# Nanobody design against UPF0201 protein C4K48_12095

The target, archaeal UPF0201 protein C4K48_12095: MEITIRCPVHPTEDTERVKKAVETHLGDIPLGIVKHDQILEMTSTDTDRDRLSLVKQAIHEKRILAAVRTRLLKNFNDLEYTTSIHLDKQAAFVGKFRLIDNDDENPPLGSIEIHLLFTSVPLFREFLDWFCPRTKDGKVIS

The starting nanobody, numbered sequentially along its chain: QVQLVESGGGLVQAEGSLRLSCLVSGDDIDFLLIGWYRQAPGKQREFVARISDEDDPEYADSVRGRFTISKDNSKKTLYLQMGSLQPEDTAVYYCRLYSYGDYWGQGTQVTVSS

The predicted pose of the binder on its target:
Amino acid sequence: MEITIRCPVHPTEDTERVKKAVETHLGDIPLGIVKHDQILEMTSTDTDRDRLSLVKQAIHEKRILAAVRTRLLKNFNDLEYTTSIHLDKQAAFVGKFRLIDNDDENPPLGSIEIHLLFTSVPLFREFLDWFCPRTKDGKVIS
Amino acid sequence: QVQLVESGGGLVQAEGSLRLSCLVSGDDIDFLLIGWYRQAPGKQREFVARISDEDDPEYADSVRGRFTISKDNSKKTLYLQMGSLQPEDTAVYYCRLYSYGDYWGQGTQVTVSS
Repeated sequence: MEITIRCPVHPTEDTERVKKAVETHLGDIPLGIVKHDQILEMTSTDTDRDRLSLVKQAIHEKRILAAVRTRLLKNFNDLEYTTSIHLDKQAAFVGKFRLIDNDDENPPLGSIEIHLLFTSVPLFREFLDWFCPRTKDGKVIS
Repeated sequence: QVQLVESGGGLVQAEGSLRLSCLVSGDDIDFLLIGWYRQAPGKQREFVARISDEDDPEYADSVRGRFTISKDNSKKTLYLQMGSLQPEDTAVYYCRLYSYGDYWGQGTQVTVSS
């Protein structure tokens, strides 16, 4: 699998502050900066699912496993084997974890984007069962 | 081993309705996603509707509000209720199941005449 983290840096934002917001949820990861059409973007790519261990811990602690699993399944592109989830960048500035779980929500300064690429459906299933396993009555069942 | 058999296709007039069925056979099917795809002549196969293992349906924008996906676990059958059919809905409709593998049915033809 491949994991790509992206977070835009709007011209009015402090780059170091945006970096700290990303690190709040993902830890000390290697972040590069690229420029796209007047917008800076922080990005990191890895093949190790342990890059997401802090996010996994946060979604288990907040008991939002089903919401995250549903979002990953809804966003799954079955031609490219890609999916994504977005975390609220403004919440991250204050140390809070918030999943953007609404198709109509488009934060004006962007979000912390977690993009996933799989080589097969079995690998996607294996990831889901690790990251956000199925639950019943708020308890993991698979 | 999983097998998918579609049925319920046919010829229908515009604004008409059809109900497609997909019978799933095999042992202890624990699916991740199951749904319907379609391919019109000369076009790429496209997503129509699917249900996840969280029982959450998803629809392509072109069919939202007109088509309804459902399943009956006791009969191991997936359904697609198609309403307000238009000539643009003419295609071969395929059932697809993601479990531990990626399985396709052979397809059923739906033809909508104007």

Nothing here is measured in a lab; every structure and every outcome is a computer prediction.

Round 1. Should I expect the binder swaps Leu33Ile and Tyr98Arg to leave binding intact, or change it? Result: Predicted binding changes greatly for the worse, so the starting sequence remains the working design. Leu33 in CDR1 rests on target Leu73, and Tyr98 in CDR3 on target Asp78 and Val121. The variant cannot be placed reliably on the target. Isoleucine's branching or arginine's charge beside a valine may fit poorly, but the two effects cannot be separated.

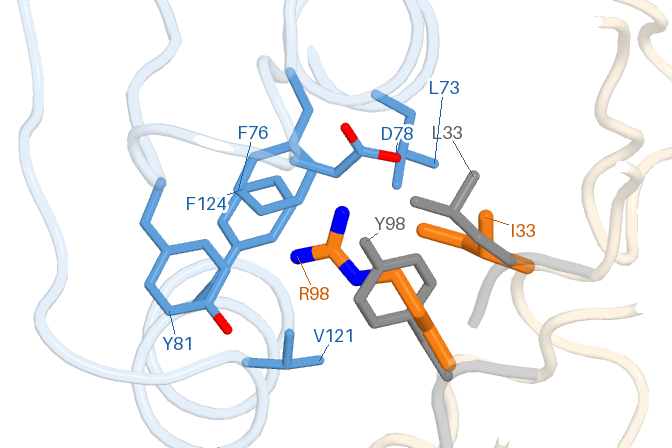
Leu33Ile and Tyr98Arg overlaid on the earlier pose, with old side chains gray, new ones orange, and target residues including Leu73, Asp78 and Val121 blue. Throughout, dashed lines are the polar contacts of just the one model drawn; the text counts only contacts that most of the models share.

Round 2. Suppose Glu54Tyr and Glu58Gln are introduced into CDR2. What happens to binding? Result: It is predicted to improve, and both swaps enter the working design. Position 54 gives up a salt bridge to target Arg69, but its new ring lies against Ala66 and Arg69 and hydrogen-bonds to Thr135. Where Glu58 only grazes target Lys74, Gln58 hydrogen-bonds to its backbone. Either gain may outweigh the losses, which include binder Ser52's contact with target Leu73.

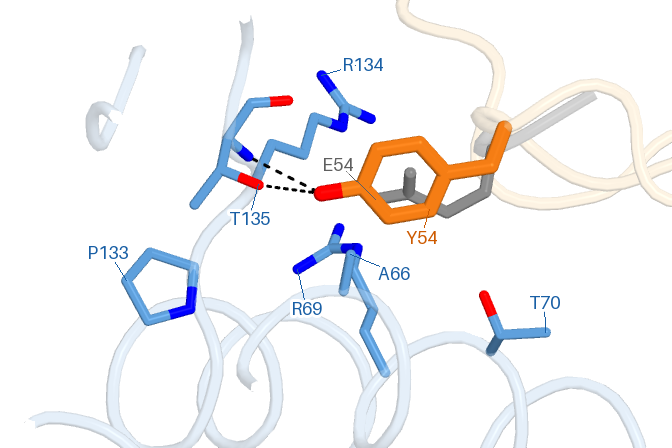
Glu54Tyr beside target Ala66, Arg69 and Thr135.

Round 3. Would the Asp30His and Leu32Tyr variant bind better or worse than the working design? Result: Far worse, by prediction, and it is dropped. Binder Asp30 forms salt bridges with target Arg125 and Arg134, while Leu32 nestles among target Leu73, Arg125 and Leu128. No dependable model of the new complex emerges. Losing the negative charge or crowding the leucine's site could each be responsible.

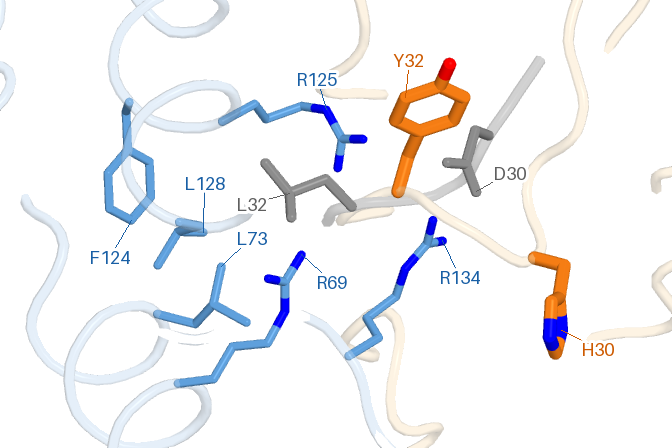
Asp30His and Leu32Tyr with target Leu73, Arg125, Leu128 and Arg134.

Round 4. I'm worried Tyr54Asn might wreck binding. Should I be? Result: Binding is indeed predicted to worsen, so Tyr54 stays. The tyrosine's packing against target Ala66 and Arg69 and its hydrogen bonding to Thr135 give way to glancing contact with Ala66, Arg69 and Thr70. Asparagine is probably too short to engage this surface well.

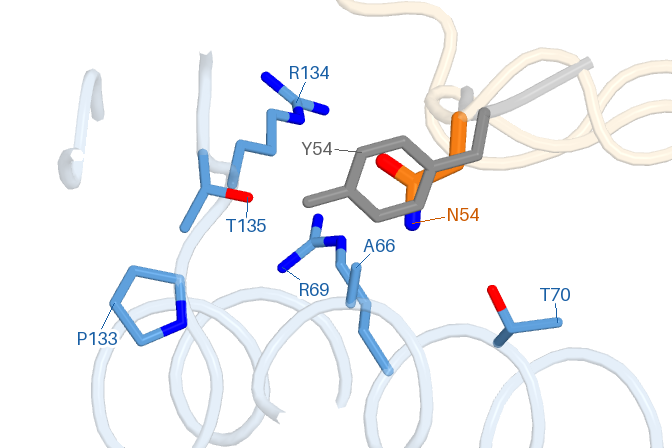
Tyr54Asn near target Ala66, Arg69, Thr70 and Thr135.

Round 5. Should I expect Phe31His to leave binding intact, or change it? Result: It is predicted to leave binding intact, and the working design keeps Phe31. This CDR1 residue hydrogen-bonds to target Arg134 through its backbone, whereas His31 merely brushes target Arg125. Elsewhere, binder Tyr54 gains contact with target Arg134 and binder Leu32 parts from target Leu73. The phenyl ring itself seems to contribute little.

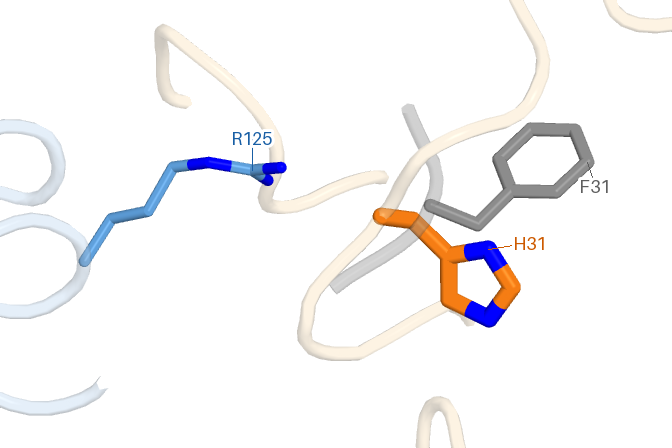
Phe31His next to target Arg125.

Round 6. Suppose the binder takes on Asp53Glu and Tyr100His. What happens to binding? Result: Little change is predicted, and neither swap is kept. In CDR2, Glu53 retains aspartate's salt bridges to target Arg69 and Arg134, and its longer chain also reaches Leu73. In CDR3, His100 loses most of tyrosine's contact with target Arg125. Binder Tyr54 also stops bonding to target Thr135, so gains and losses may cancel.

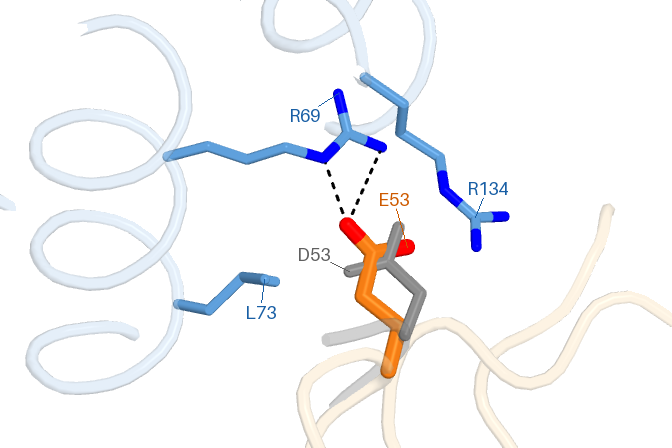
Asp53Glu among target Arg69, Leu73 and Arg134.

Round 7. Would the Tyr98Ala variant bind better or worse than the working design? Result: Better, as modelled, and Ala98 is carried forward. Tyr98 lies against target Phe76, Asp78 and Val121 and hydrogen-bonds to Asp78; alanine touches only Val121. However, binder Leu33 now meets target Phe76, and binder Arg96 bonds to the backbone of target Asp78. Removing the bulky ring plausibly lets its neighbours settle against this target loop.

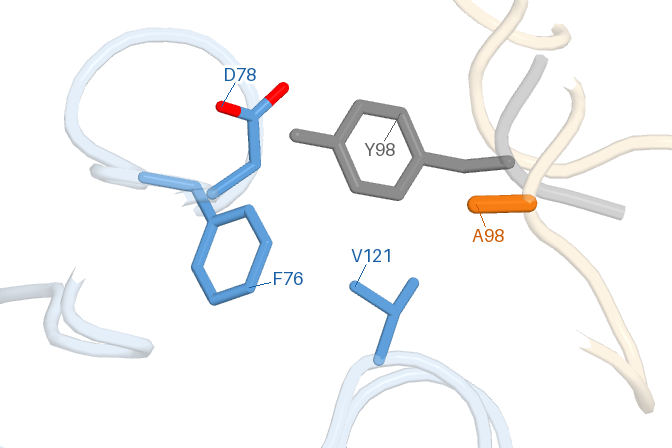
Tyr98Ala facing target Phe76, Asp78 and Val121.

Round 8. Should I worry about what Phe31Leu and Asp56Ser do to binding? Result: Yes, predicted binding falls sharply, and both are discarded. In the working design, Phe31 only skims target Arg125, and Asp56 in CDR2 only skims target Thr70. The variant has no trustworthy placement, and such faint contacts do not explain so large a loss.

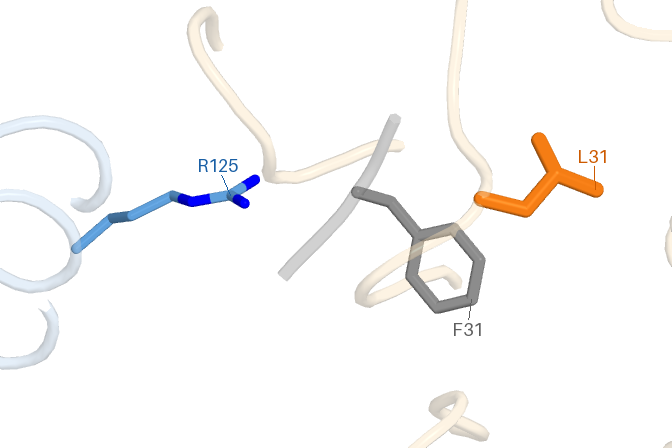
Phe31Leu superimposed on the earlier pose, beside target Arg125.

Round 9. Should I expect Tyr54Ser and Asp56Pro to preserve binding, or change it? Result: Computed binding becomes much worse, and the working design stands. Binder Tyr54 covers target Ala66, Arg69 and Arg134 and bonds to the Thr135 backbone, while binder Asp56 hardly reaches the target. How the variant sits is uncertain. Serine may be too small to replace the ring, and proline may distort CDR2 by restricting its backbone.

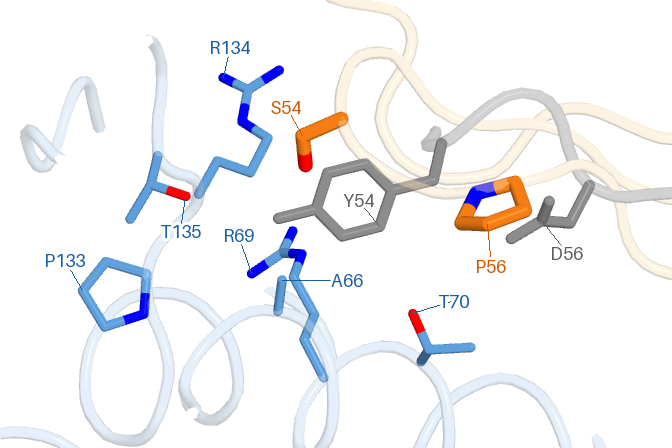
Tyr54Ser and Asp56Pro with target Ala66, Arg69, Thr70 and Arg134.

Round 10. Suppose Arg50Lys and Arg96Ser are introduced. What happens to binding? Result: It is expected to weaken drastically, so both arginines stay. Arg50 in CDR2 and Arg96 in CDR3 each form a salt bridge with target Asp78. Between them they also hydrogen-bond to the target backbone at Leu73, Phe76 and Asp78. The variant's contacts cannot be read with confidence, but serine lacks the charge, and lysine probably cannot match arginine's spread of hydrogen bonds.

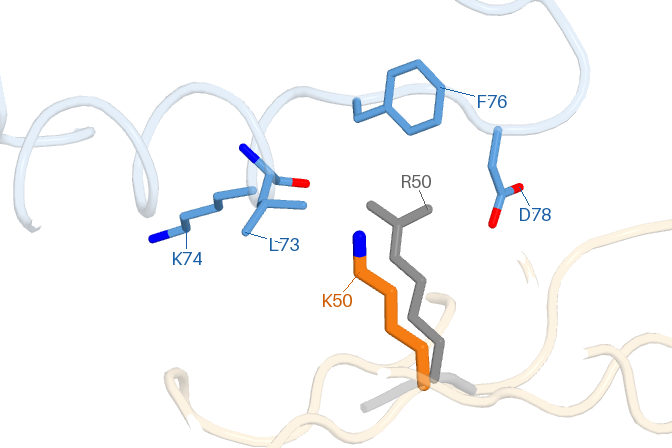
Arg50Lys laid over the earlier pose, with target Leu73, Lys74, Phe76 and Asp78.

Round 11. Would the Asp53Glu and Tyr54Glu variant bind better or worse than the working design? Result: Better, according to the prediction, and both are adopted, returning position 54 to its starting residue. Glu53 keeps the salt bridge to target Arg69 and adds packing against Leu73, though it loses the bridge to Arg134. Glu54 leaves the tyrosine's partners to rest on and hydrogen-bond with target Thr70. Binder Tyr37, in the framework, gains contact with target Leu79. Asp53Glu brings no net gain alongside Tyr100His in round 6, so the credit here belongs to the pair.

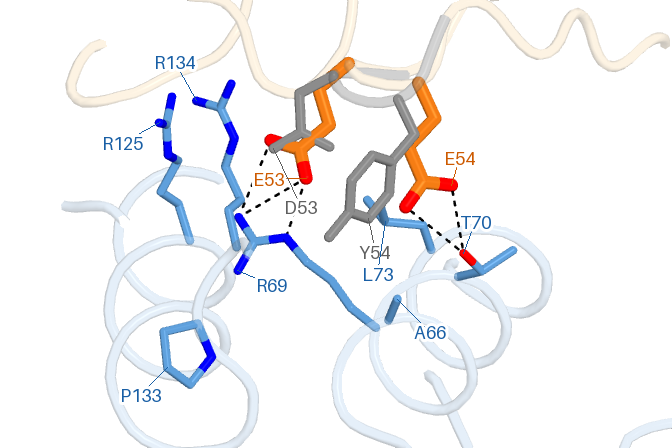
Asp53Glu and Tyr54Glu alongside target Arg69, Thr70, Leu73 and Arg134.

Round 12. I'm wondering about Leu32Asn and Glu54Lys. Should I worry for binding? Result: Yes, it is predicted to worsen severely, and neither is kept. Binder Leu32 occupies a largely hydrophobic patch of target Leu73, Phe124, Arg125 and Leu128, and binder Glu54 bonds to target Thr70. The variant finds no convincing position. Polar asparagine likely suits that patch poorly, and lysine may be repelled by nearby target Arg69.

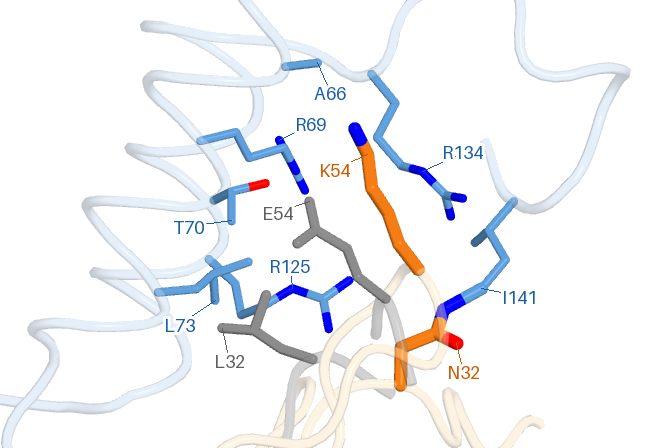
Leu32Asn and Glu54Lys near target Arg69, Thr70, Leu73 and Arg125.

Round 13. Should I expect Asp102Trp to leave binding intact, or change it? Result: Modelled binding changes far for the worse, and Asp102 remains. This CDR3 aspartate rests on target Pro122. Tryptophan instead spreads over target Phe76, Asp78, Tyr81 and Val121 and hydrogen-bonds to Tyr81. Among other shifts, binder Tyr37 parts from target Leu79 and binder Glu54 loses its bond to target Thr70. The contacts do not clearly explain the drop, though bulk beside this loop may be unwelcome, as round 7 also suggests.

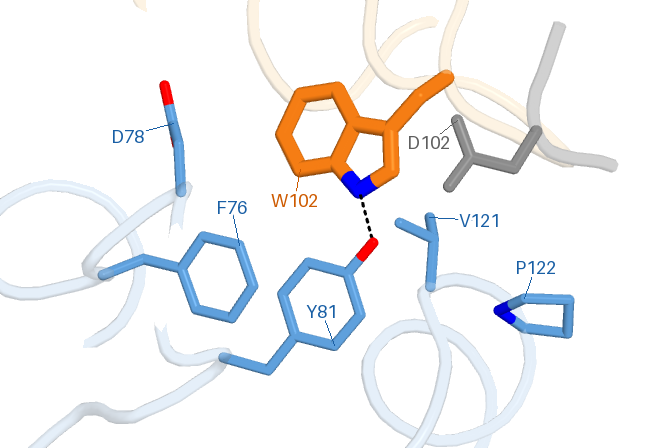
Asp102Trp with target Phe76, Asp78, Tyr81, Val121 and Pro122.

Round 14. Suppose Glu54His is introduced. What happens to binding? Result: Hardly any change is expected, and Glu54 stays. Histidine preserves glutamate's packing and hydrogen bond with target Thr70 and also leans on Arg69, while binder Glu53 gains a salt bridge to target Arg134. Reaching this helix appears to matter more at position 54 than carrying a negative charge.

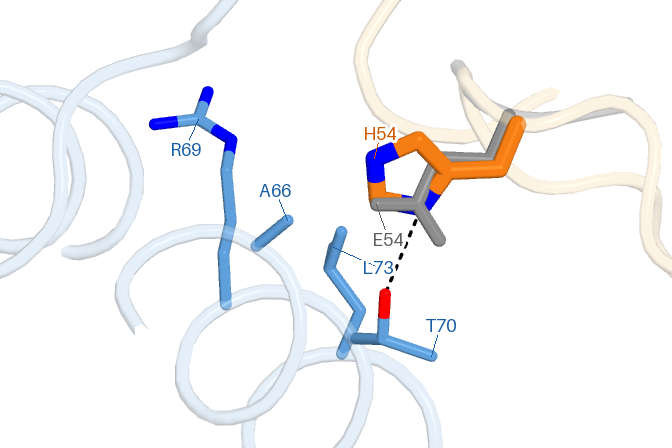
Glu54His beside target Ala66, Arg69, Thr70 and Leu73.

Round 15. Would the Leu32Trp and Leu33His variant bind better or worse than the working design? Result: Worse, as computed, so both leucines remain. Trp32 touches the same target residues as Leu32. His33 keeps contact with target Phe76 and Asp78, adding Val121 and a hydrogen bond to Asp78. Binder Asp30, however, loses its salt bridge to target Arg134, so the larger side chains may nudge CDR1 out of place.

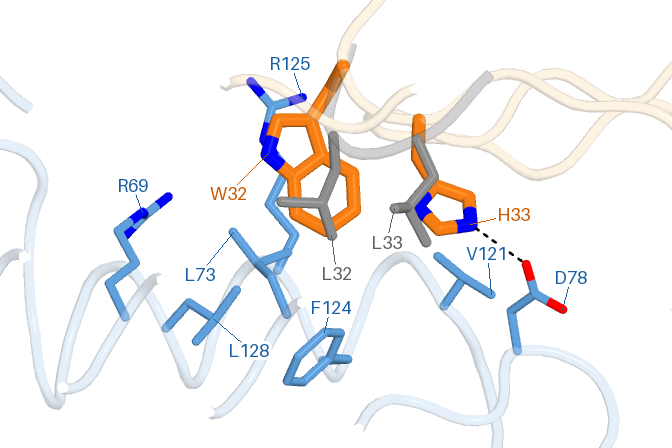
Leu32Trp and Leu33His among target Leu73, Asp78, Val121, Phe124 and Leu128.

Round 16. Need I worry about binding with Arg50Asn and Arg96Asn? Result: Yes, a steep decline is predicted, and the working design is unchanged. The arginines pair with target Asp78 and bond to the surrounding backbone; with asparagines, no reliable complex is obtained. Short, neutral side chains presumably cannot sustain that network. As in round 10, both positions change together, leaving their separate importance unknown.

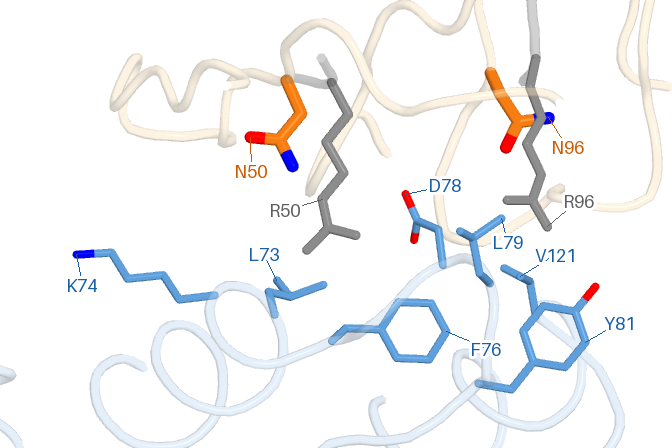
Arg50Asn and Arg96Asn facing target Leu73, Phe76 and Asp78.

The best design is the one from round 11. It differs from the start by Asp53Glu, Glu58Gln and Tyr98Ala, has a confidently modelled interface, and is predicted to bind far better.

Its sequence: QVQLVESGGGLVQAEGSLRLSCLVSGDDIDFLLIGWYRQAPGKQREFVARISEEDDPQYADSVRGRFTISKDNSKKTLYLQMGSLQPEDTAVYYCRLASYGDYWGQGTQVTVSS

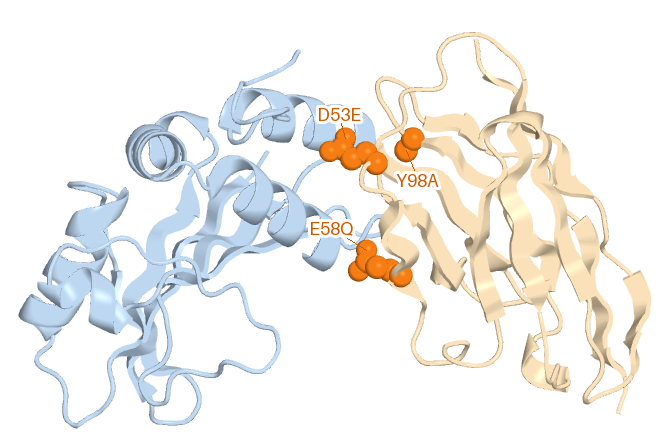
The whole final complex, with the target pale blue, the binder pale orange and side chains that differ from the start as orange spheres.

What does this target want from a binder? The predictions favor complementary charges around a hydrophobic contact. Binder Arg50 and Arg96 hold target Asp78 and nearby backbone, supported by binder Tyr37. Acidic side chains at binder positions 30 and 53 meet target Arg125, Arg134 and Arg69. Leucine at 32 suits the patch around target Leu73, Phe124 and Leu128, and leucine at 33 lies against target Phe76. Most of this evidence comes from paired swaps, so individual roles are inferred.

The predictions also favor small alanine over tyrosine at binder position 98, and the best design has glutamine at 58 bonding to the backbone of target Lys74. Binder position 54 accepts glutamate, histidine or tyrosine, each able to reach the helix bearing target Arg69 and Thr70. The changes to avoid are short asparagine at 54, tryptophan at 102, replacing both arginines, and disturbing the CDR1 group of Asp30, Leu32 and Leu33, even when a new side chain seems to touch more of the target.